An asparagine on a β-strand lay at the heart of the site this antibody Fv addressed on the protein component of bacterial ribonuclease P. Around it were nonpolar side chains, accessible backbone and charged residues on neighbouring helices.

Target sequence: MLPFKNRLTRKKDHEQVQKLGNFVSLDNIAIKFMPNDLRDVRVGIVVGLKYSKKAVERNLVKRMIREIVQAELKNMEKGVDIVIMARKREEEKTRNINFKKNIQEALTRGQLLIKTKEKI

Starting Fv: VH: QVQLVESGPALVKPTQTLTLTCSFSGFSINGRWVGGSWIRQPPGKALEWLALIYVSDDARYSSSLKTRLTISKDTSKSQVVLTMTNMDPVDTATYYCARMTYMKKKRTYPFDLWGRGTLVTVSS VL: QPVLTQPPSASGTPGQRVTISCSGSSSDIGKVLVSWYQQVPGTAPKLLIYGDDARPSGVPDRFSGSKSATSASLAISGLQSEDEADYYCAAIFSDDEYAIVFGGGTKLTVL

Structure prediction before any mutation:
């Protein structure tokens, strides 16, 4: 689970990001994002019926995306609201690996990761 | 200091392809809070949105014109480029480039900076 | 495709307050954020109002925006001769196909 402070939970905030946000799409991932006036990143995750009509499958993908985001939180730019959306893929069998790589690349293209050289 | 300048003016023949460039100065076209857009205005008529390019190369297009439009950017030249195919006399208009800015308050994006516009005439 | 409707013209005398309306044909304008632009003839549009009611830096406070569930309004108080221009509302609609839509424009005449 994401920490509460890092969850984009209010319906109005979530809808504004989806409707008005800047955009990156990459394969099975799309992201929308907007500045906020907080000192944190807030993330919403959407896996809709267009991705799968099966609730079990949607919940599995949502959990996978949540875990990937949790691992990236410390490296994400602050002051941003982000909505991550899963998109339908034609015939992809290796779902977890594809989501991780695509999310990381999409965050990079959106300039949403802190540029840190070789920090440990 | 901060400005947008469209190429042109242009005179094109029917069926030809129009290419317009918008040069950005005084700010980065690659800022994550900046988008580029094109809007046109036929003489004596209303403004009509054509296209938007995001921080990525992803774009949105007017639904009625999207088969004829391509928007792209060239970051090395600080330019946004519009291509419009199969020009027709009804496409005669002033073409504007504009900046879209993502804001903390109200989260809206209007076109907060406009170029001076460039006249494109399609001969009959 | 959503349509934003404005009166084609408006007029007032110096010092008066004038309002210009903007309404949606088939969309609930109350659910989108509205911006307003001033276009002096022969010039590029200039942003007056964003987010329904916010003014960018440099726009006089005699320009104000408001919105209800059914319409948006631009108000100009203390009307001046230099306010004679065309005024456009605009909004982003993204429920179906993404579209940025301008109203038809209102020509304001200062008598």
């Amino acid at each position: 689970m994401l920490p509460f402070k890092n969850r984009l939970t209010r319906k109005k905030d979530h809808e504004q990001v989806q409707k008005l946000g800047n955009f990156v799409s990459l394969d099975n991932i799309a992201i929308k994002f907007m500045p906020n006036d907080l000192r944190d990143v807030r993330v919403g995750i959407v896996v809709g019926l267009k991705y799968s009509k099966k609730a079990v499958e949607r919940n599995l993908v949502k959990r996978m995306i949540r875990e990937i985001v949790q691992a990236e939180l410390k490296n994400m730019e602050k002051g941003v609201d982000i909505v991550i959306m899963a998109r339908k893929r034609e015939e992809e069998k290796t779902r977890n690996i594809n989501f991780k790589k695509n999310i990381q690349e999409a965050l990079t293209r959106g300039q949403l990761l802190i540029k840190t050289k070789e920090k440990i | 200091q901060v400005q947008l300048v469209e190429s042109g003016p242009a005179l094109v023949k029917p069926t030809q392809t129009l290419t317009l460039t918008c040069s950005f100065s005084g700010f980065s076209i690659n800022g994550r809070w900046v988008g580029g857009s094109w809007i046109r205005q036929p003489p004596g008529k209303a403004l009509e949105w054509l296209a938007l390019i995001y921080v990525s190369d992803d774009a949105r297009y007017s639904s009625s014109l999207k088969t004829r439009l391509t928007i792209s950017k060239d970051t090395s030249k600080s330019q946004v480029v519009l291509t419009m195919t199969n020009m027709d006399p009804v496409d005669t208009a002033t073409y504007y480039c504009a900046r879209m800015t993502y804001m903390k308050k109200k989260r809206t994006y209007p076109f907060d900076l406009w170029g001076r516009g460039t006249l494109v005439t399609v001969s009959s | 495709q959503p349509v934003l409707t404005q009166p084609p013209s408006a007029s007032g005398t110096p010092g008066q307050r004038v309002t210009i309306s903007c309404s949606g044909s088939s969309s609930d304008i109350g659910k989108v954020l509205v911006s307003w632009y001033q276009q002096v003839p022969g010039t590029a549009p200039k942003l007056l109002i964003y987010g329904d009611d916010a003014r960018p830096s440099g726009v006089p406070d005699r320009f104000s925006g408001s919105k209800s569930a059914t319409s948006a309004s631009l108000a100009i108080s203390g009307l001046q001769s230099e306010d004679e221009a065309d005024y456009y509302c605009a909004a982003i609609f993204s429920d179906d196909e993404y579209a940025i839509v301008f109203g038809g424009g209102t020509k304001l005449t200062v008598l």

All structures and effects on binding described here were computed, and none was measured. Antibody residues carry H: or L: for the heavy or light chain and are numbered sequentially along each, while target residues, such as that asparagine, N22, have no prefix. Each variant was compared with the parent sequence, the best design up to that point.

## Variant 1: H:Y54 and H:K104

The variant with H:Y54→H in CDR-H2 and H:K104→E in CDR-H3 showed far poorer predicted binding. Histidine kept the tyrosine's packing against N22 and F23 and added a hydrogen bond to N22, but neighbouring H:V55 lost its hold on N22 and F33. Glutamate only grazed P35, where lysine had rested. Both swaps were dropped.

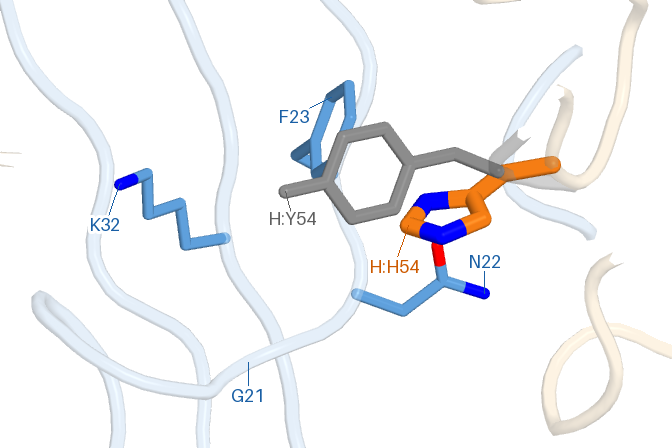
H:Y54→H near G21, N22 and F23, with the old side chain in gray, the new in orange and target residues in blue. The close-ups each come from a single predicted structure, whose polar contacts are dashed; the text goes by what most predictions agree on, which may be fewer bonds.

## Variant 2: H:R32 and H:K104

Per the model, binding after H:R32→H in CDR-H1 and H:K104→I moved sharply downward from the parent sequence, which was retained. The arginine had lain against F33, hydrogen-bonded to the Q111 backbone and formed a salt bridge with E77. Histidine, shorter and mostly neutral, probably could not replace it, but the variant had no reliable pose to inspect.

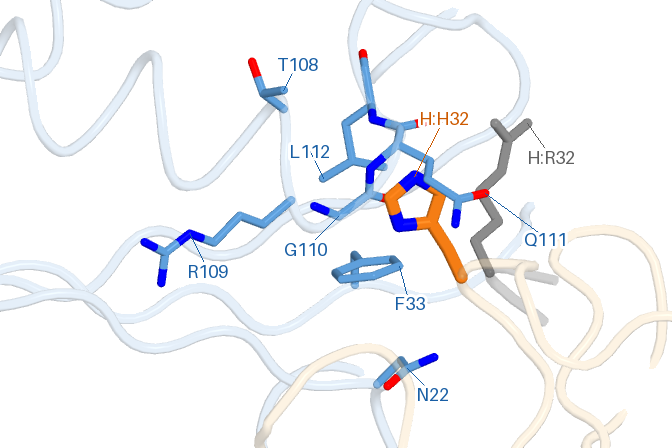
H:R32→H, superimposed on the earlier pose, near N22, F33 and Q111.

## Variant 3: H:Y102 and H:M103

H:Y102→I and H:M103→W within CDR-H3 strongly disfavored modelled binding. Isoleucine still met N22, M34 and P35 but lacked the tyrosine's reach to G21, and tryptophan remained as peripheral as methionine. The antibody shifted, breaking backbone hydrogen bonds from H:N30 to Q111 and from H:V55 to N22, perhaps because the reshaped loop sat differently. The parent sequence stood.

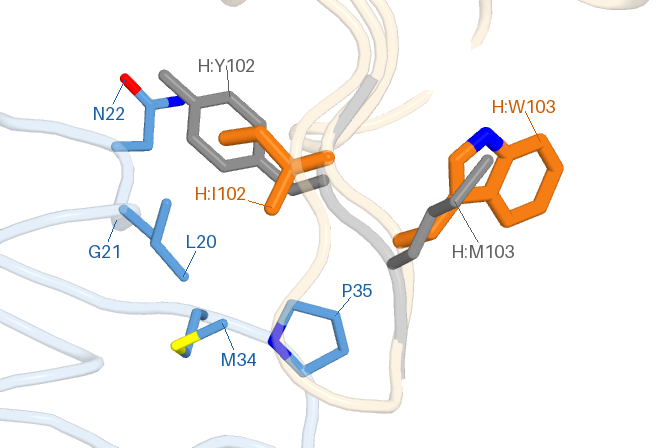
H:Y102→I and H:M103→W beside G21, N22, M34 and P35.

## Variant 4: H:N30, H:W33 and L:L33

The variant combining H:N30→P and H:W33→Q in CDR-H1 with L:L33→I in CDR-L1 showed much poorer computed binding and was discarded. It could not be placed with confidence, so only the old contacts offered clues. Tryptophan had covered the nonpolar patch of F33, M34, P35 and V80, a poor setting for glutamine. Proline may also have disturbed the backbone hydrogen bond between H:N30 and Q111.

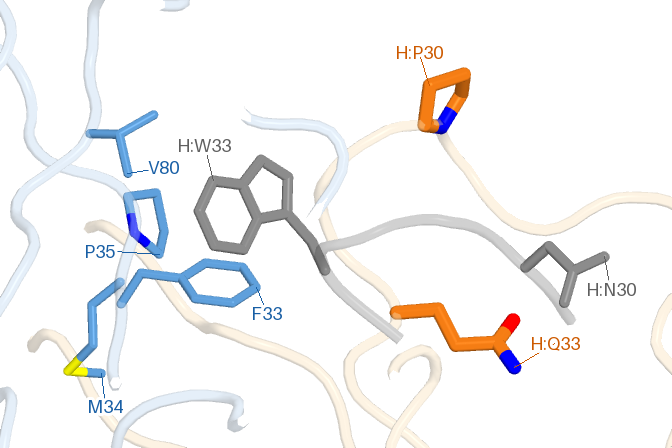
H:W33→Q and H:N30→P, overlaid on the earlier pose, with F33, M34, P35 and V80.

## Variant 5: H:R32 and H:R60

After H:R32→K in CDR-H1 and H:R60→E in CDR-H2, predicted binding moved upward. Lysine preserved the arginine's packing against F33 and Q111 and its hydrogen bonds with N22 and Q111, though the E77 salt bridge disappeared, as did the contact between H:K104 and P35.

H:R60 had stood close to the target's K32, positive beside positive. Glutamate made no lasting contact, so any benefit from it plausibly came from relieving repulsion. Neither swap was tested alone, and both entered the new parent sequence.

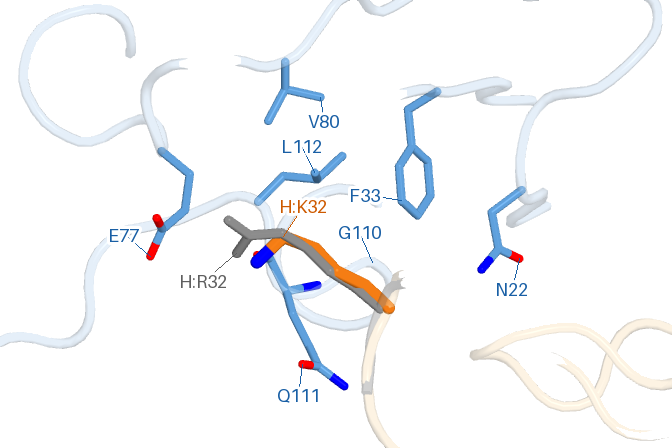
H:R32→K among N22, F33, E77 and Q111.

## Variant 6: H:Y54, H:V55 and L:I92

H:Y54→F and H:V55→T in CDR-H2, with L:I92→S in CDR-L3, heavily disfavored predicted binding. Phenylalanine held N22 but lost F23, threonine gave up the valine's contacts with N22 and F33, and the small, polar serine no longer packed against L20. H:S56 and H:D58 also lost their hydrogen bonds to the strand backbone at F23 and S25, suggesting that CDR-H2 had slipped. None was kept.

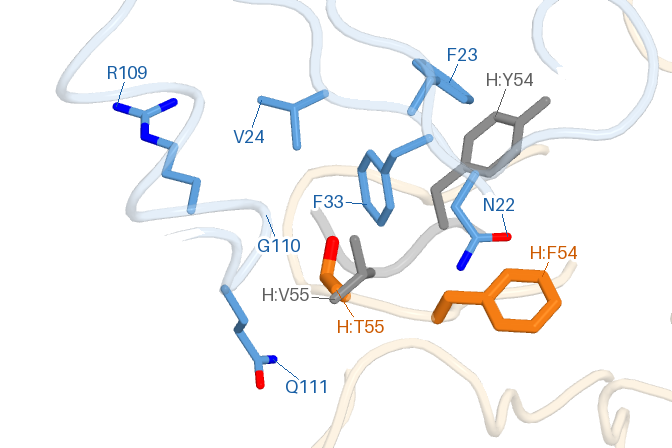
H:V55→T and H:Y54→F near N22, F23, F33 and R109.

## Variant 7: H:K32, H:S56 and L:Y98

The variant bearing H:K32→M, H:S56→T in CDR-H2 and L:Y98→Q in CDR-L3 showed far weaker modelled binding and was set aside. Its pose was uncertain. Methionine lacks the amino group with which lysine could bond to the Q111 backbone, and threonine's methyl may have crowded the serine's place at F23 and V24. The tyrosine had only brushed K19.

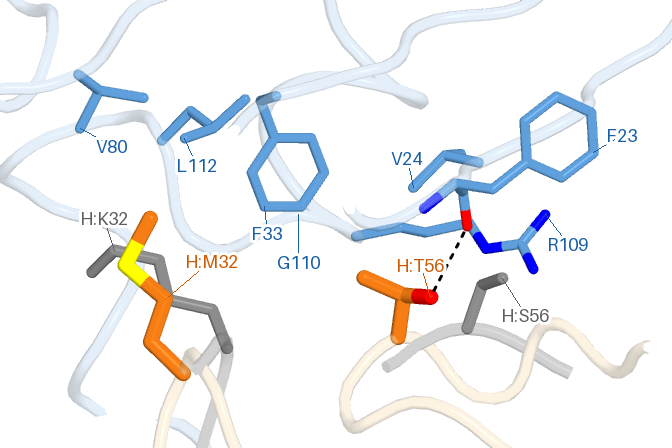
H:K32→M and H:S56→T with F23, V24, F33 and R109.

## Variant 8: H:K32 and L:K31

Computed binding after H:K32→Q and the CDR-L1 swap L:K31→T fell steeply, leaving the parent sequence in place. Glutamine retained none of the lysine's contacts with N22, F33 and Q111. The antibody moved, and H:W33 came away from F33 and M34. The light-chain position merely skimmed K19 before and after, making the heavy-chain swap the likelier cause.

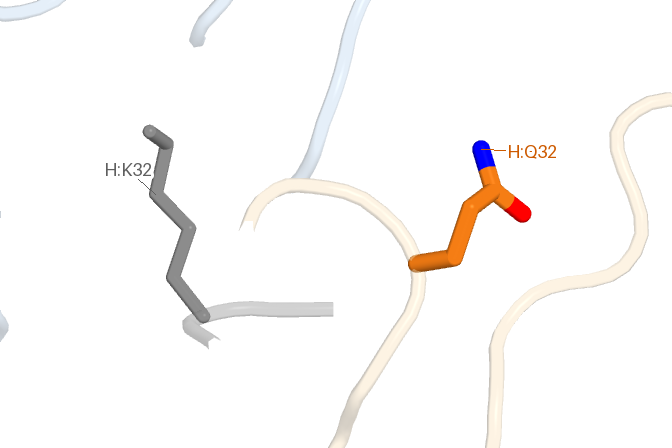
H:K32→Q, with the old binder superimposed on the new pose and no target residue near enough to draw.

## Variant 9: H:S56 and L:S94

H:S56→I in CDR-H2 and L:S94→D in CDR-L3 greatly disfavored predicted binding and were rejected. No dependable pose emerged. The serines had hydrogen-bonded to target backbone, at F23 and K19 respectively. Such close approaches may suit a small hydroxyl better than a bulky hydrocarbon or a carboxylate, neither of which normally donates a hydrogen bond.

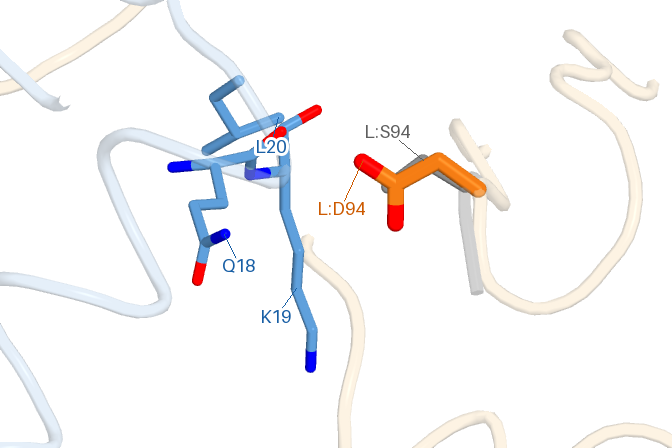
L:S94→D, placed on the earlier pose, beside Q18, K19 and L20.

## Variant 10: H:Y102 and L:D95

The variant pairing H:Y102→R in CDR-H3 with L:D95→Y in CDR-L3 showed much poorer predicted binding and went no further. In the parent sequence, the tyrosine lay against M34 and P35, and the aspartate formed a salt bridge with K19. Bringing charge to a nonpolar patch while removing it from an ion pair was a plausible cost, although the model gave no trustworthy arrangement.

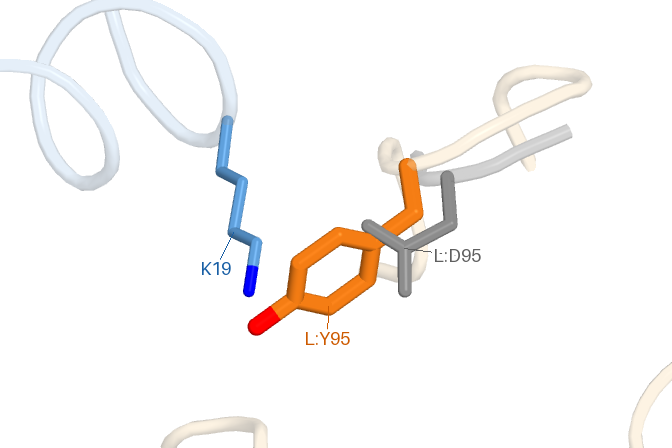
L:D95→Y, overlaid on the earlier pose, next to K19.

## Variant 11: H:K32, H:W33 and H:Y54

Per the model, binding after H:K32→Q, H:W33→Y and H:Y54→F moved far downward. Glutamine bonded to the Q111 backbone this time but lacked the lysine's packing. Tyrosine, smaller than tryptophan, missed V80, whereas phenylalanine kept N22 and F23. In CDR-H3, H:R107 lost hydrogen bonds to Q16 and P35. Modest losses seemingly added up, and the parent sequence remained.

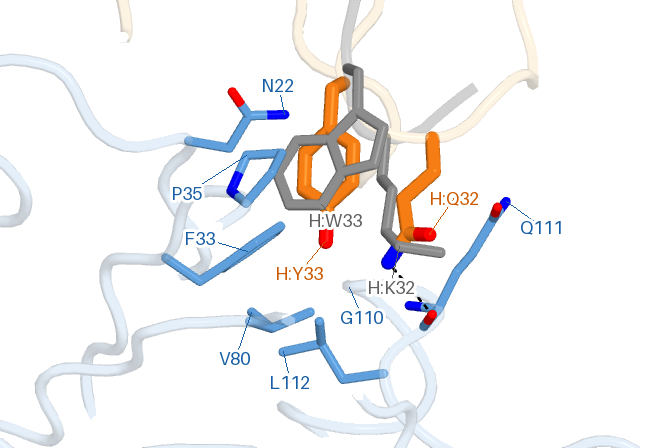
H:K32→Q and H:W33→Y amid F33, P35, V80 and Q111.

## Variant 12: H:G31, H:T108 and L:S94

H:G31→L in CDR-H1, H:T108→I in CDR-H3 and L:S94→P in CDR-L3 disfavored computed binding. Leucine hardly reached Q111, while isoleucine gained packing against L20 and M34. Proline settled against K19 and L20 but forfeited the serine's hydrogen bond to the K19 backbone, and the H:R107 backbone lost its bond to Q16. The extra nonpolar contact apparently did not repay these losses, and the swaps were dropped.

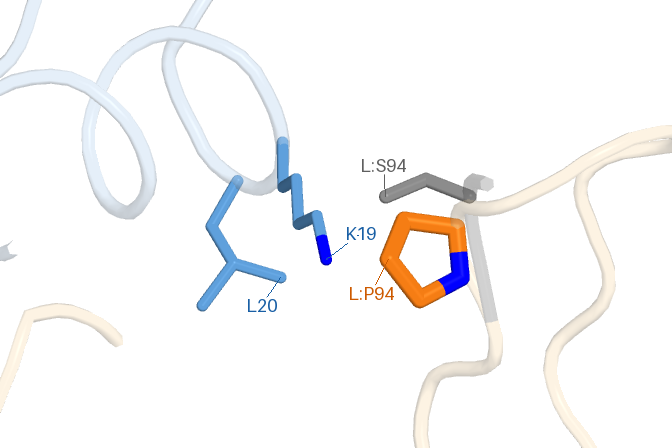
L:S94→P beside K19 and L20.

## Variant 13: H:Y54, H:D58 and H:R107

The variant with H:Y54→N and H:D58→G in CDR-H2 and H:R107→K in CDR-H3 showed far poorer modelled binding and was not adopted. Asparagine exchanged aromatic packing for hydrogen bonds to N22 and F23, and glycine abandoned the aspartate's contacts with F23 and S25. Lysine still lay along Q16 and M34 but lost the arginine's salt bridges to D13 and D81, suggesting that charge alone was insufficient there.

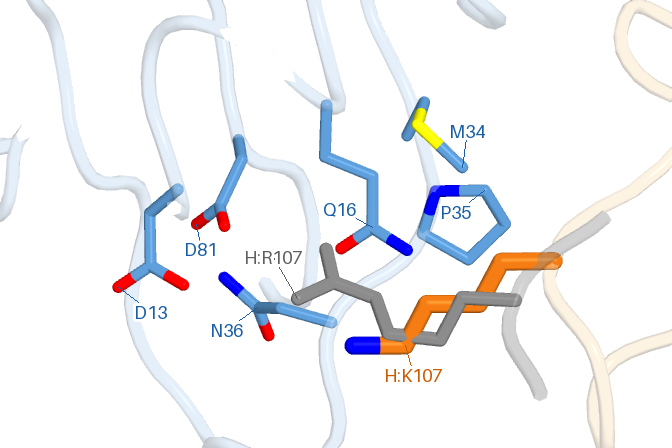
H:R107→K with D13, Q16, M34 and D81.

## Variant 14: H:D58 and H:R107

After H:D58→S and H:R107→N, predicted binding dropped far below that of the parent sequence, which was kept. Serine stayed against F23 without the hydrogen bonds to S25. Asparagine retained only the bond from its backbone to Q16. As with lysine, the links to D13 and D81 vanished, consistent with a need for arginine's long, forked side chain, although H:D58 had changed on both occasions.

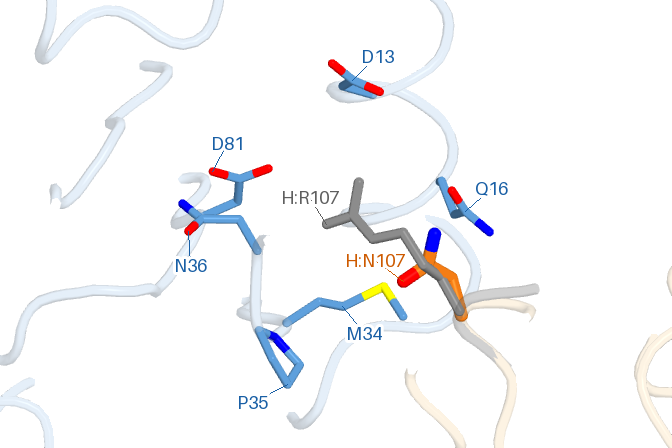
H:R107→N with D13, Q16, P35 and D81.

## Variant 15: H:G35, H:T101 and H:Y109

H:G35→R in CDR-H1, with H:T101→S and H:Y109→F in CDR-H3, favored predicted binding. Where glycine had made no stable contact, arginine hydrogen-bonded to N22 and to the backbone of L20 and G21. That stretch lay at the end of a helix, where free carbonyls commonly welcome a positive donor.

Serine, like threonine, stayed off the target, and phenylalanine touched M34 more lightly than tyrosine had. H:W33 gained contact with N22, while H:V55 left N22 and F33 for Q111. The arginine was the likeliest contributor, though it was not isolated, and all three swaps were carried forward.

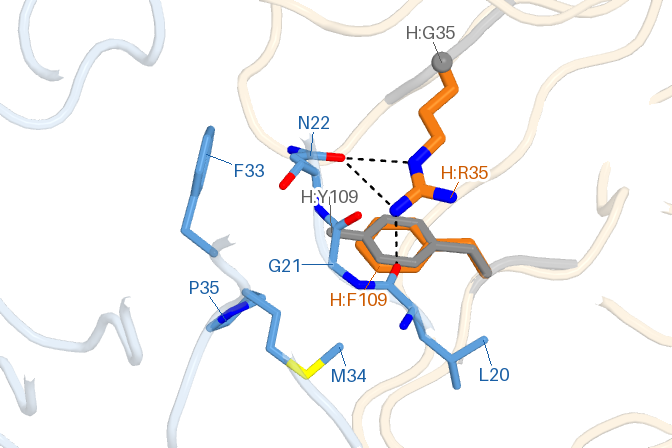
H:Y109→F and H:G35→R around L20, G21, N22 and M34.

## What the target asked of a binder

Variant 15 was the best design, with far better predicted binding than the starting Fv. It carried H:R32→K, H:G35→R, H:R60→E, H:T101→S and H:Y109→F.

Final Fv: VH: QVQLVESGPALVKPTQTLTLTCSFSGFSINGKWVRGSWIRQPPGKALEWLALIYVSDDAEYSSSLKTRLTISKDTSKSQVVLTMTNMDPVDTATYYCARMSYMKKKRTFPFDLWGRGTLVTVSS VL: QPVLTQPPSASGTPGQRVTISCSGSSSDIGKVLVSWYQQVPGTAPKLLIYGDDARPSGVPDRFSGSKSATSASLAISGLQSEDEADYYCAAIFSDDEYAIVFGGGTKLTVL

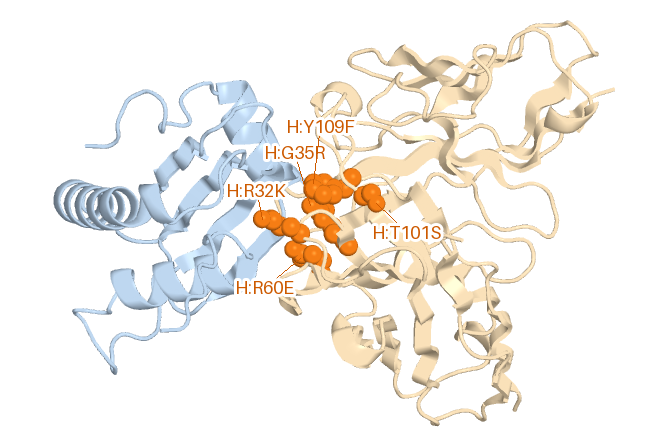
The final complex, with the target pale blue, the binder pale orange and side chains that differ from the start as orange spheres.

Because swaps always came in groups, preferences at single positions remained inferences. At the centre, the predictions favored large aromatics: H:W33 over F33, M34, P35 and V80, H:Y54 against N22 and F23, and H:Y102 on P35. Around these they favored long, positive hydrogen-bond donors, with H:K32 reaching the Q111 backbone, H:R35 engaging L20, G21 and N22, and H:R107 spanning D13 and D81.

Small hydroxyls at H:S56 and L:S94 suited the target's backbone, and nonpolar L:I92 suited L20. An acid fitted at H:D58, which finally paired with R109. The predictions argued against positive charge near the target's K32, against shrinking the central aromatics or replacing H:R107, and against trading hydrogen bonds to the target's backbone for nonpolar bulk.